# Shaping a minibinder against the bacterial ATP synthase epsilon chain

The binder covered a face of the bacterial ATP synthase epsilon chain built from strands and their connecting loops. Aromatic and aliphatic side chains shared this surface with glycines, glutamines and several charged residues.

Target sequence: MSEGVPATIHLKVVTPRRLLVEADVEAVFLPTLEGEIGVLPGHRPLFVGIGKGRLRHRSGGDEESVAVQGGYAQVQPEKVVVVTEVGEDDGSG

Starting binder, 94 residues: NNNYLDAEPTEEERKVFANFGRLMKKQGAKSNDVPSSEEIYDLLKEYKEKGLTMKEFAELYYEYFSKKPFFKKMSEKKARAFFKMMAKGQIAAQ

A model of the two together, with the target as the first chain:
């Protein structure tokens, strides 16, 4: 791990009740209270509070998103776990 | 309902969790004030290895993290609600 940048990030987005997203992605964009942050493979470890908005993720030229509200993200060089409380009222599946 | 982790979260529990990021920003929380990813995963590993119940897992997070500066400013009720939600979320991520 320390010798090279990972090719992808393993992303999991969950609520306390269920898994919303599990994917290997090339980028994640987290809606934090300090603004949106972009996470690429190799990003330094980070624990950050999540605001209200859309978490975006990209792989293979495609972008998907999921509504998130609150909670936190755990960022590591090859893995991002987001634990949030999200309503499906924002429409993205 | 007395089923600790089997019950739907209360509105108050959801609100504490939803507001976590705002509270971190308001208090200017730094990395040493809150749980690290490593600590969260270490306790998840203990949960799995020892076969703890979900209730015991939430209590483990509370016992370990309630002493962090950010959580010392939070009422016991709110902190326990947050760690209940954290424990459930970590299990859901498995």
């Amino acid at each position: 791990m320390s010798e090279g940048v990972p090719a992808t990030i393993h992303l999991k987005v969950v609520t306390p009740r269920r898994l919303l997203v599990e994917a290997d992605v090339e980028a994640v964009f987290l809606p934090t209270l300090e603004g949106e942050i972009g996470v690429l493979p190799g990003h330094r470890p980070l624990f950050v509070g999540i605001g209200k908005g859309r978490l975006r993720h990209r792989s293979g030229g495609d972008e998907e998103s999921v509504a998130v509200q609150g909670g936190y993200a755990q960022v590591q060089p090859e893995k991002v776990v987001v634990v949030t409380e999200v309503g499906e009222d924002d429409g993205s599946g | 309902n007395n089923n600790y982790l089997d019950a739907e979260p209360t509105e108050e529990e959801r609100k504490v969790f939803a507001n976590f990021g705002r509270l971190m920003k308001k208090q200017g929380a730094k990395s040493n004030d809150v749980p690290s990813s490593e600590e969260i995963y270490d306790l998840l590993k203990e949960y799995k290895e020892k076969g703890l119940t979900m209730k015991e897992f939430a209590e483990l997070y509370y016992e370990y993290f309630s002493k962090k500066p950010f959580f010392k400013k939070m009422s016991e009720k709110k902190a326990r609600a947050f760690f209940k939600m954290m424990a459930k979320g970590q299990i859901a991520a498995q």

The binder's helix 1 lay against target G71, Y72 and E85, helix 2 against target F47, Q74 and Q76, and helix 5 against target V14, P16 and Y72. All structures and binding effects were computed, not measured. Each mutant was made from, and compared with, the best design so far, called the working design. Residues belong to the binder unless marked as the target's.

## 1. S37→P and A92→I

Following S37→P and A92→I, the binder was predicted to bind more strongly. In helix 2, S37 had only grazed the surface, whereas proline rested against target P45, L46, Q74 and Q76. In helix 5, A92 had met target V14, and isoleucine also reached target R17, R18 and L19. The added packing probably outweighed the loss of R14's salt bridge to target E85. Both swaps were kept.

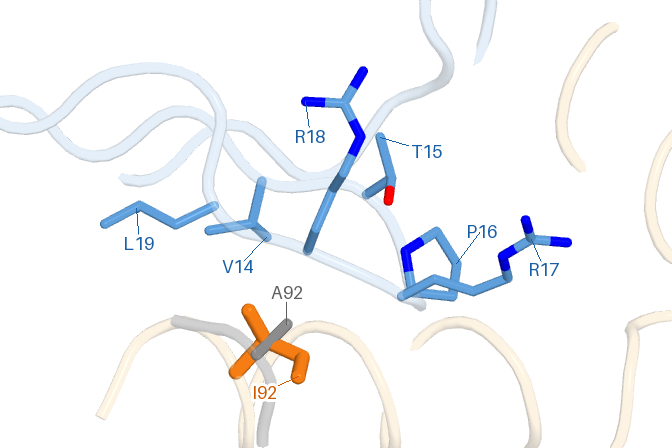
A92→I beside target V14 through L19, with the old side chain gray, the new one orange and target residues blue. Each close-up shows one of several predicted models, with close polar atoms joined by dashes; only those that persist from model to model count as bonds in the text.

## 2. M24→A and Q90→E

M24→A and Q90→E left a far weaker predicted binder, with no reliable placement on the target. M24 in helix 1 had covered target F47 and V48, while Q90 in helix 5 had hydrogen-bonded to target Y72 and Q74. Lost nonpolar contact or a partly buried charge could have been responsible.

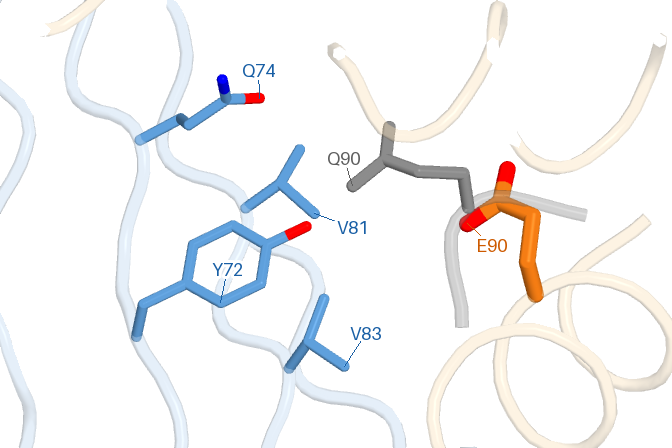
Q90→E among target Y72, Q74, V81 and V83.

## 3. I40→R and I92→V

The I40→R, I92→V mutant was expected to bind far less tightly than the working design. No dependable complex emerged. Arginine put a charge where I40 had lain against target F47 and Q74, and valine shortened the side chain beside target V14 and L19. The former was chemically more drastic, but neither was tested alone.

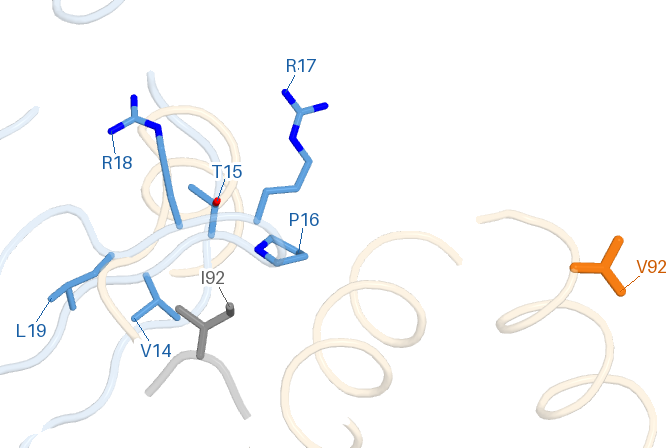
I92→V, laid onto the working design's pose, beside target V14 through L19.

## 4. G21→S and A93→E

Against the target, the G21→S, A93→E mutant performed far worse in prediction, and its position was uncertain. G21 in helix 1 had skimmed target L33, G49, I50 and G71, perhaps leaving little room for a side chain. A93 had touched target V14 and hydrogen-bonded through its backbone to target K12, a fit that glutamate might have disturbed.

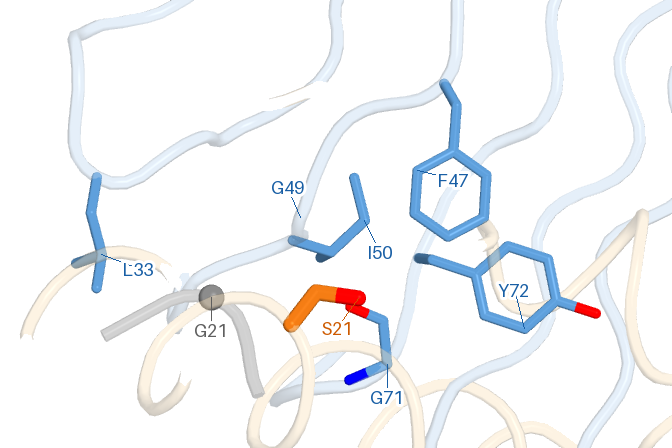
G21→S, laid onto the working design's pose, near target L33, G49, I50 and G71.

## 5. Y41→V and A93→K

For Y41→V with A93→K, computed binding was sharply down, with no convincing bound arrangement. Y41 had only brushed target K79, so lost contact explained little. Valine suits helices poorly, and the new lysine may have been repelled by target K12.

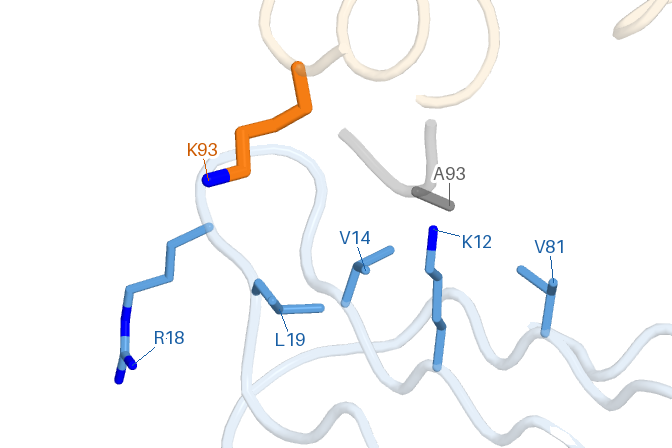
A93→K, laid onto the working design's pose, near target K12, V14 and R18.

## 6. F17→S and I92→W

Following F17→S and I92→W, predicted binding was much weaker, and the binder could not be placed reliably. F17 in helix 1 had nestled among target G71, Y72, V83 and T84, with a backbone hydrogen bond to that glycine. Serine probably left this site underfilled, while tryptophan may have been too large at 92.

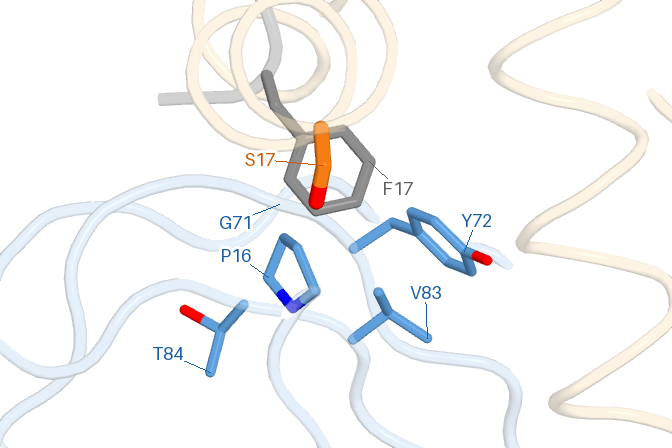
F17→S among target P16, G71, Y72, V83 and T84.

## 7. F17→L and K88→R

F17→L and K88→R made a far stronger predicted binder. Leucine preserved phenylalanine's contacts and added target P16. In helix 5, arginine leaned on target P16 as lysine had, but also hydrogen-bonded to its backbone. Elsewhere, R14 regained its salt bridge to target E85 and F20 reached target G71, although A93 left target V14. A better fit at 17 and the new hydrogen bond could both have helped, and both swaps entered the working design.

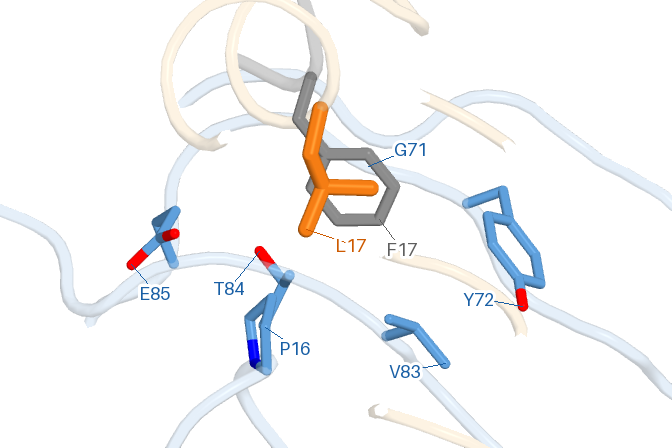
F17→L among target P16, G71, Y72, V83 and T84.

## 8. R14→Y and F20→N

The R14→Y, F20→N mutant was expected to bind much less tightly. Tyrosine touched target P16, R17 and E85 but could not replace arginine's salt bridge. Further along helix 1, F20 had covered target F47, G71 and Y72, whereas asparagine held no lasting contact. F82 also lost target Y72, suggesting a wider loosening around the aromatic patch.

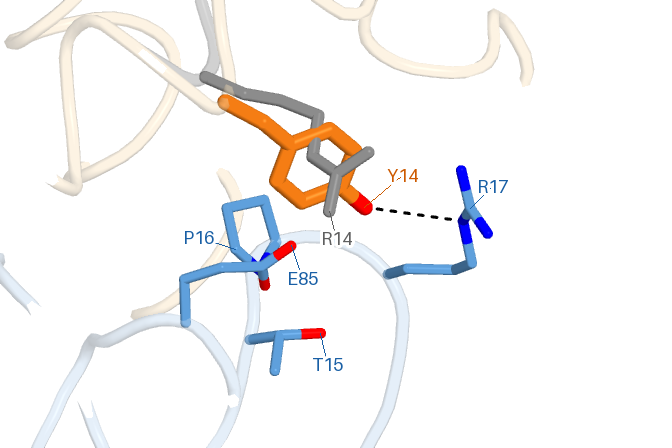
R14→Y beside target T15, P16, R17 and E85.

## 9. L17→F and G89→A

In the model, the L17→F, G89→A mutant performed far worse than the working design. Phenylalanine kept the backbone bond but lost target Y72, and R14's salt bridge broke. Alanine pressed on target V83, which G89 in helix 5 had scarcely met. Extra bulk at either position may have shifted the helices.

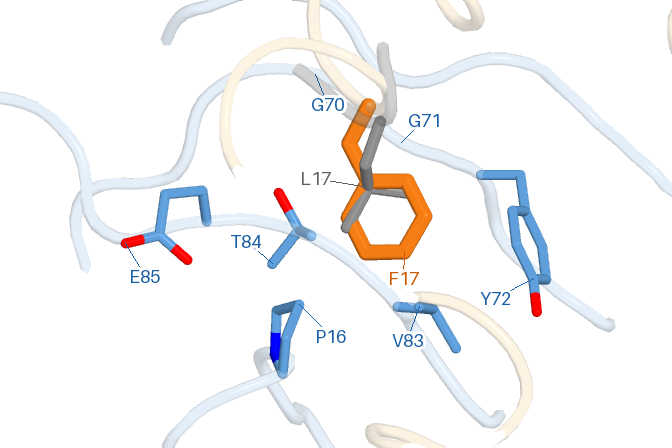
L17→F among target P16, G71, Y72, V83 and E85.

## 10. R88→P and A93→L

For R88→P with A93→L, predicted binding was steeply down, and no trustworthy complex formed. Proline removed the side chain that had bonded to target P16 and probably distorted helix 5. Leucine added bulk where A93's backbone had engaged target K12.

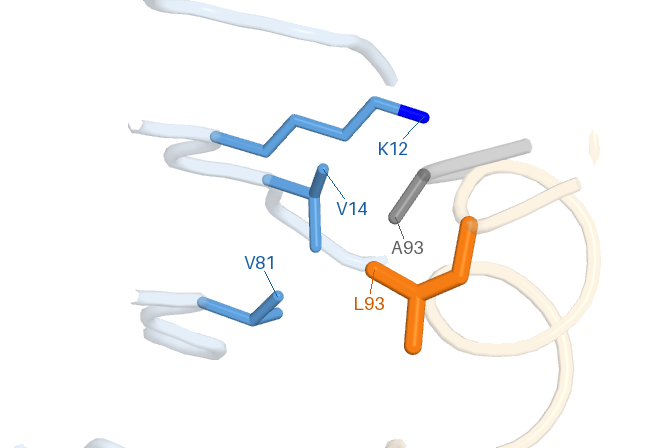
A93→L near target K12, V14 and V81.

## 11. R22→E and F82→Q

Following R22→E and F82→Q, the binder was predicted to bind more weakly. Glutamate in helix 1 settled against target L33, which arginine had hardly reached. In helix 5, however, glutamine gave up F82's contact with target Y72, and Q90 lost its hydrogen bond to the same tyrosine. These losses plausibly outweighed the gain.

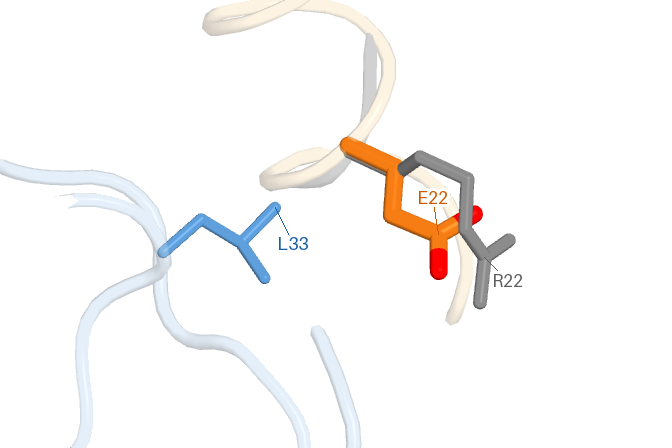
R22→E beside target L33.

## 12. P37→E and I40→F

P37→E and I40→F left a much weaker binder in the model. Glutamate gained a hydrogen bond to target Q74 but surrendered proline's contacts with target P45 and L46. Phenylalanine met target F47 and Q74, as isoleucine had. The contacts pointed to lost nonpolar packing at 37, although crowding at 40 remained possible.

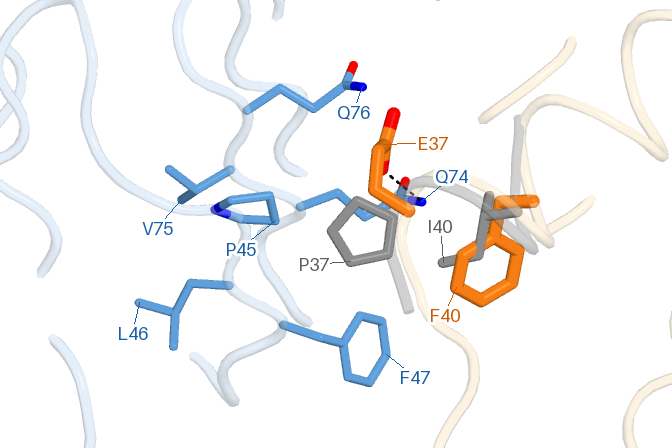
P37→E and I40→F against target P45, L46, F47, Q74 and Q76.

## 13. G21→L and P37→W

The G21→L, P37→W mutant was expected to bind far less tightly, and it found no well-defined position. Both swaps added considerable volume, one near target G49 and G71, the other against target P45 and L46. Either could have held the binder off the surface.

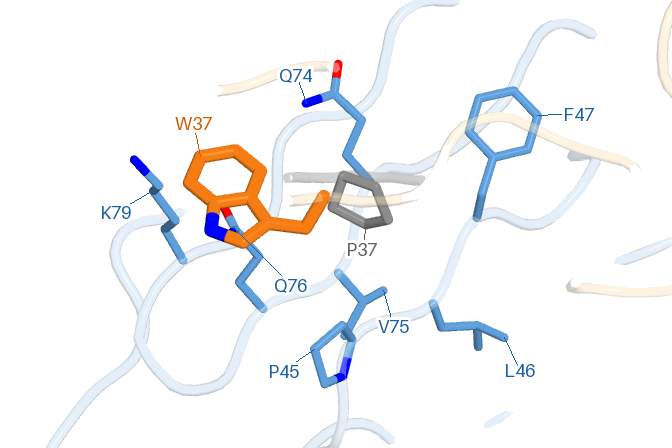
P37→W, laid onto the working design's pose, near target P45, L46, Q74 and Q76.

## 14. F82→L and G89→W

The F82→L, G89→W mutant fared far worse in prediction, yielding no credible complex. G89 had sat close to target V14, T15 and V83, where an indole ring probably could not fit. Leucine also removed the aromatic ring that had met target Y72.

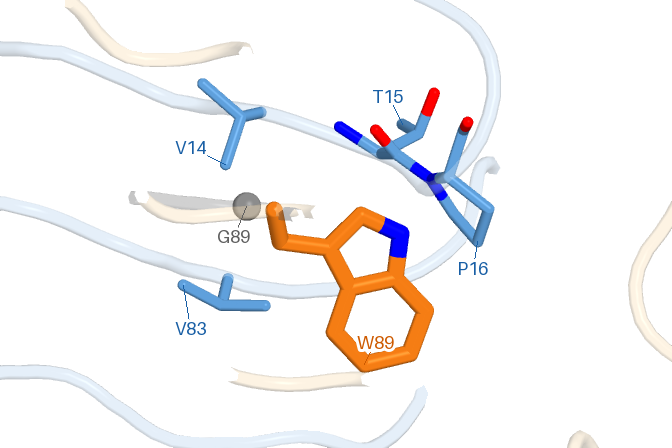
G89→W near target V14, T15, P16 and V83.

## 15. E8→D and A18→T

For E8→D with A18→T, computed binding was essentially flat. The shorter aspartate, in a loop, lost E8's salt bridge to target R17. Threonine in helix 1 made firmer contact with target E85 than alanine had, while R14 and F20 each lost some packing. Gains and losses may have cancelled, and the working design stayed unchanged.

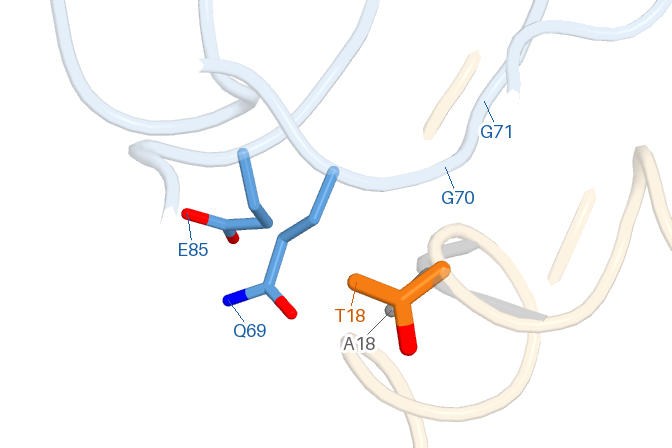
A18→T beside target Q69, G70, G71 and E85.

## 16. Y41→E and M85→K

Following Y41→E and M85→K, predicted binding was far weaker. In this working design, Y41 had hydrogen-bonded to target Q74 and rested on target Q76 and K79; glutamate made only a salt bridge to that lysine. K85 in helix 5 still touched target P16, but P9 lost target R17 and R14 lost target E85. Replacing methionine with a charge may have unsettled that region.

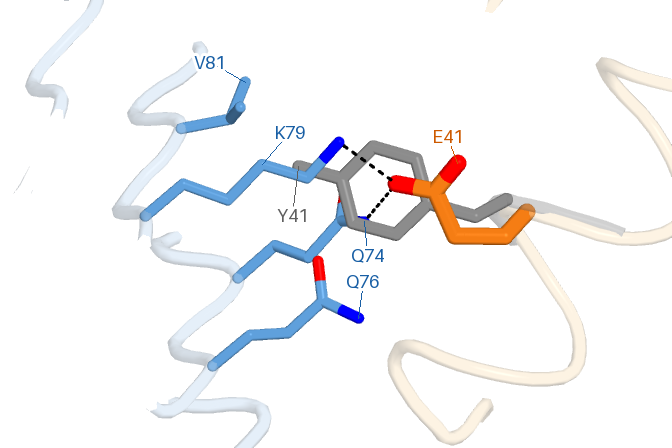
Y41→E near target Q74, Q76, K79 and V81.

## 17. A18→R and Y41→D

A18→R and Y41→D produced a stronger predicted binder. Arginine lay along target Q69 and E85, which alanine had only approached, while R14 lost its packing on target E85 but kept the salt bridge. Aspartate replaced tyrosine's packing with a salt bridge to target K79 and hydrogen-bonded to both target Q74 and Q76. It may have fitted this polar cluster better than the longer glutamate, although neither was tested alone. Both swaps were kept.

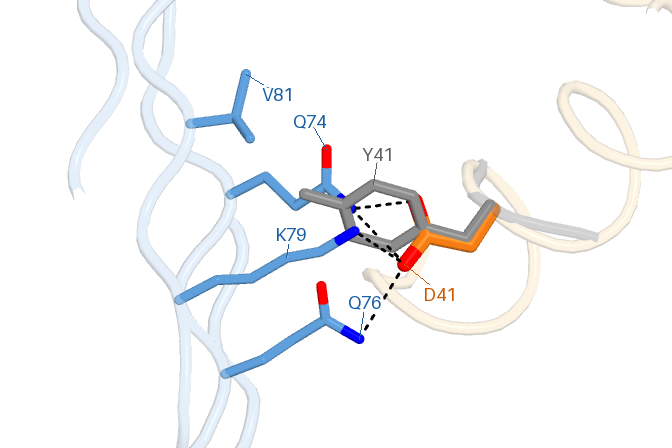
Y41→D near target Q74, Q76, K79 and V81.

## The final design and what the target wants

The best design was mutant 17, carrying F17→L, A18→R, S37→P, Y41→D, K88→R and A92→I. It was predicted to bind far better than the start, with a confidently modelled interface.

Final sequence: NNNYLDAEPTEEERKVLRNFGRLMKKQGAKSNDVPSPEEIDDLLKEYKEKGLTMKEFAELYYEYFSKKPFFKKMSEKKARAFFKMMARGQIIAQ

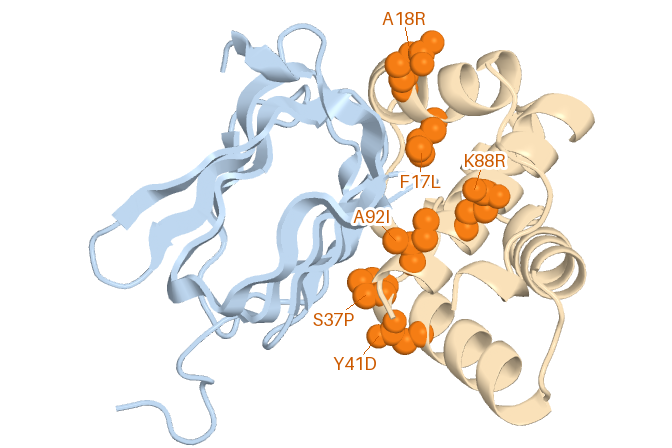
The final complex, with the target pale blue, the binder pale orange and side chains that differ from the start as orange spheres.

Because swaps came in pairs, preferences at single positions remained inferences. The predictions favored nonpolar cover over target F47 and Y72, supplied by F20, M24, I40, F82 and M86. Around it they favored moderately sized nonpolar side chains: leucine at 17 against target P16 and V83, proline at 37 against target P45 and L46, methionine at 85 on target P16, and isoleucine at 92 beside target V14 and L19.

Polar partners completed the favored interface: arginines at 14 and 18 by target E85, aspartate at 41 by target Q74, Q76 and K79, arginine at 88 for the backbone of target P16, and neutral glutamine at 90 for target Y72 and Q74. The predictions disfavored mutants that enlarged G21, G89 or A93, put polar or charged groups in place of the nonpolar contacts, or introduced proline within helix 5.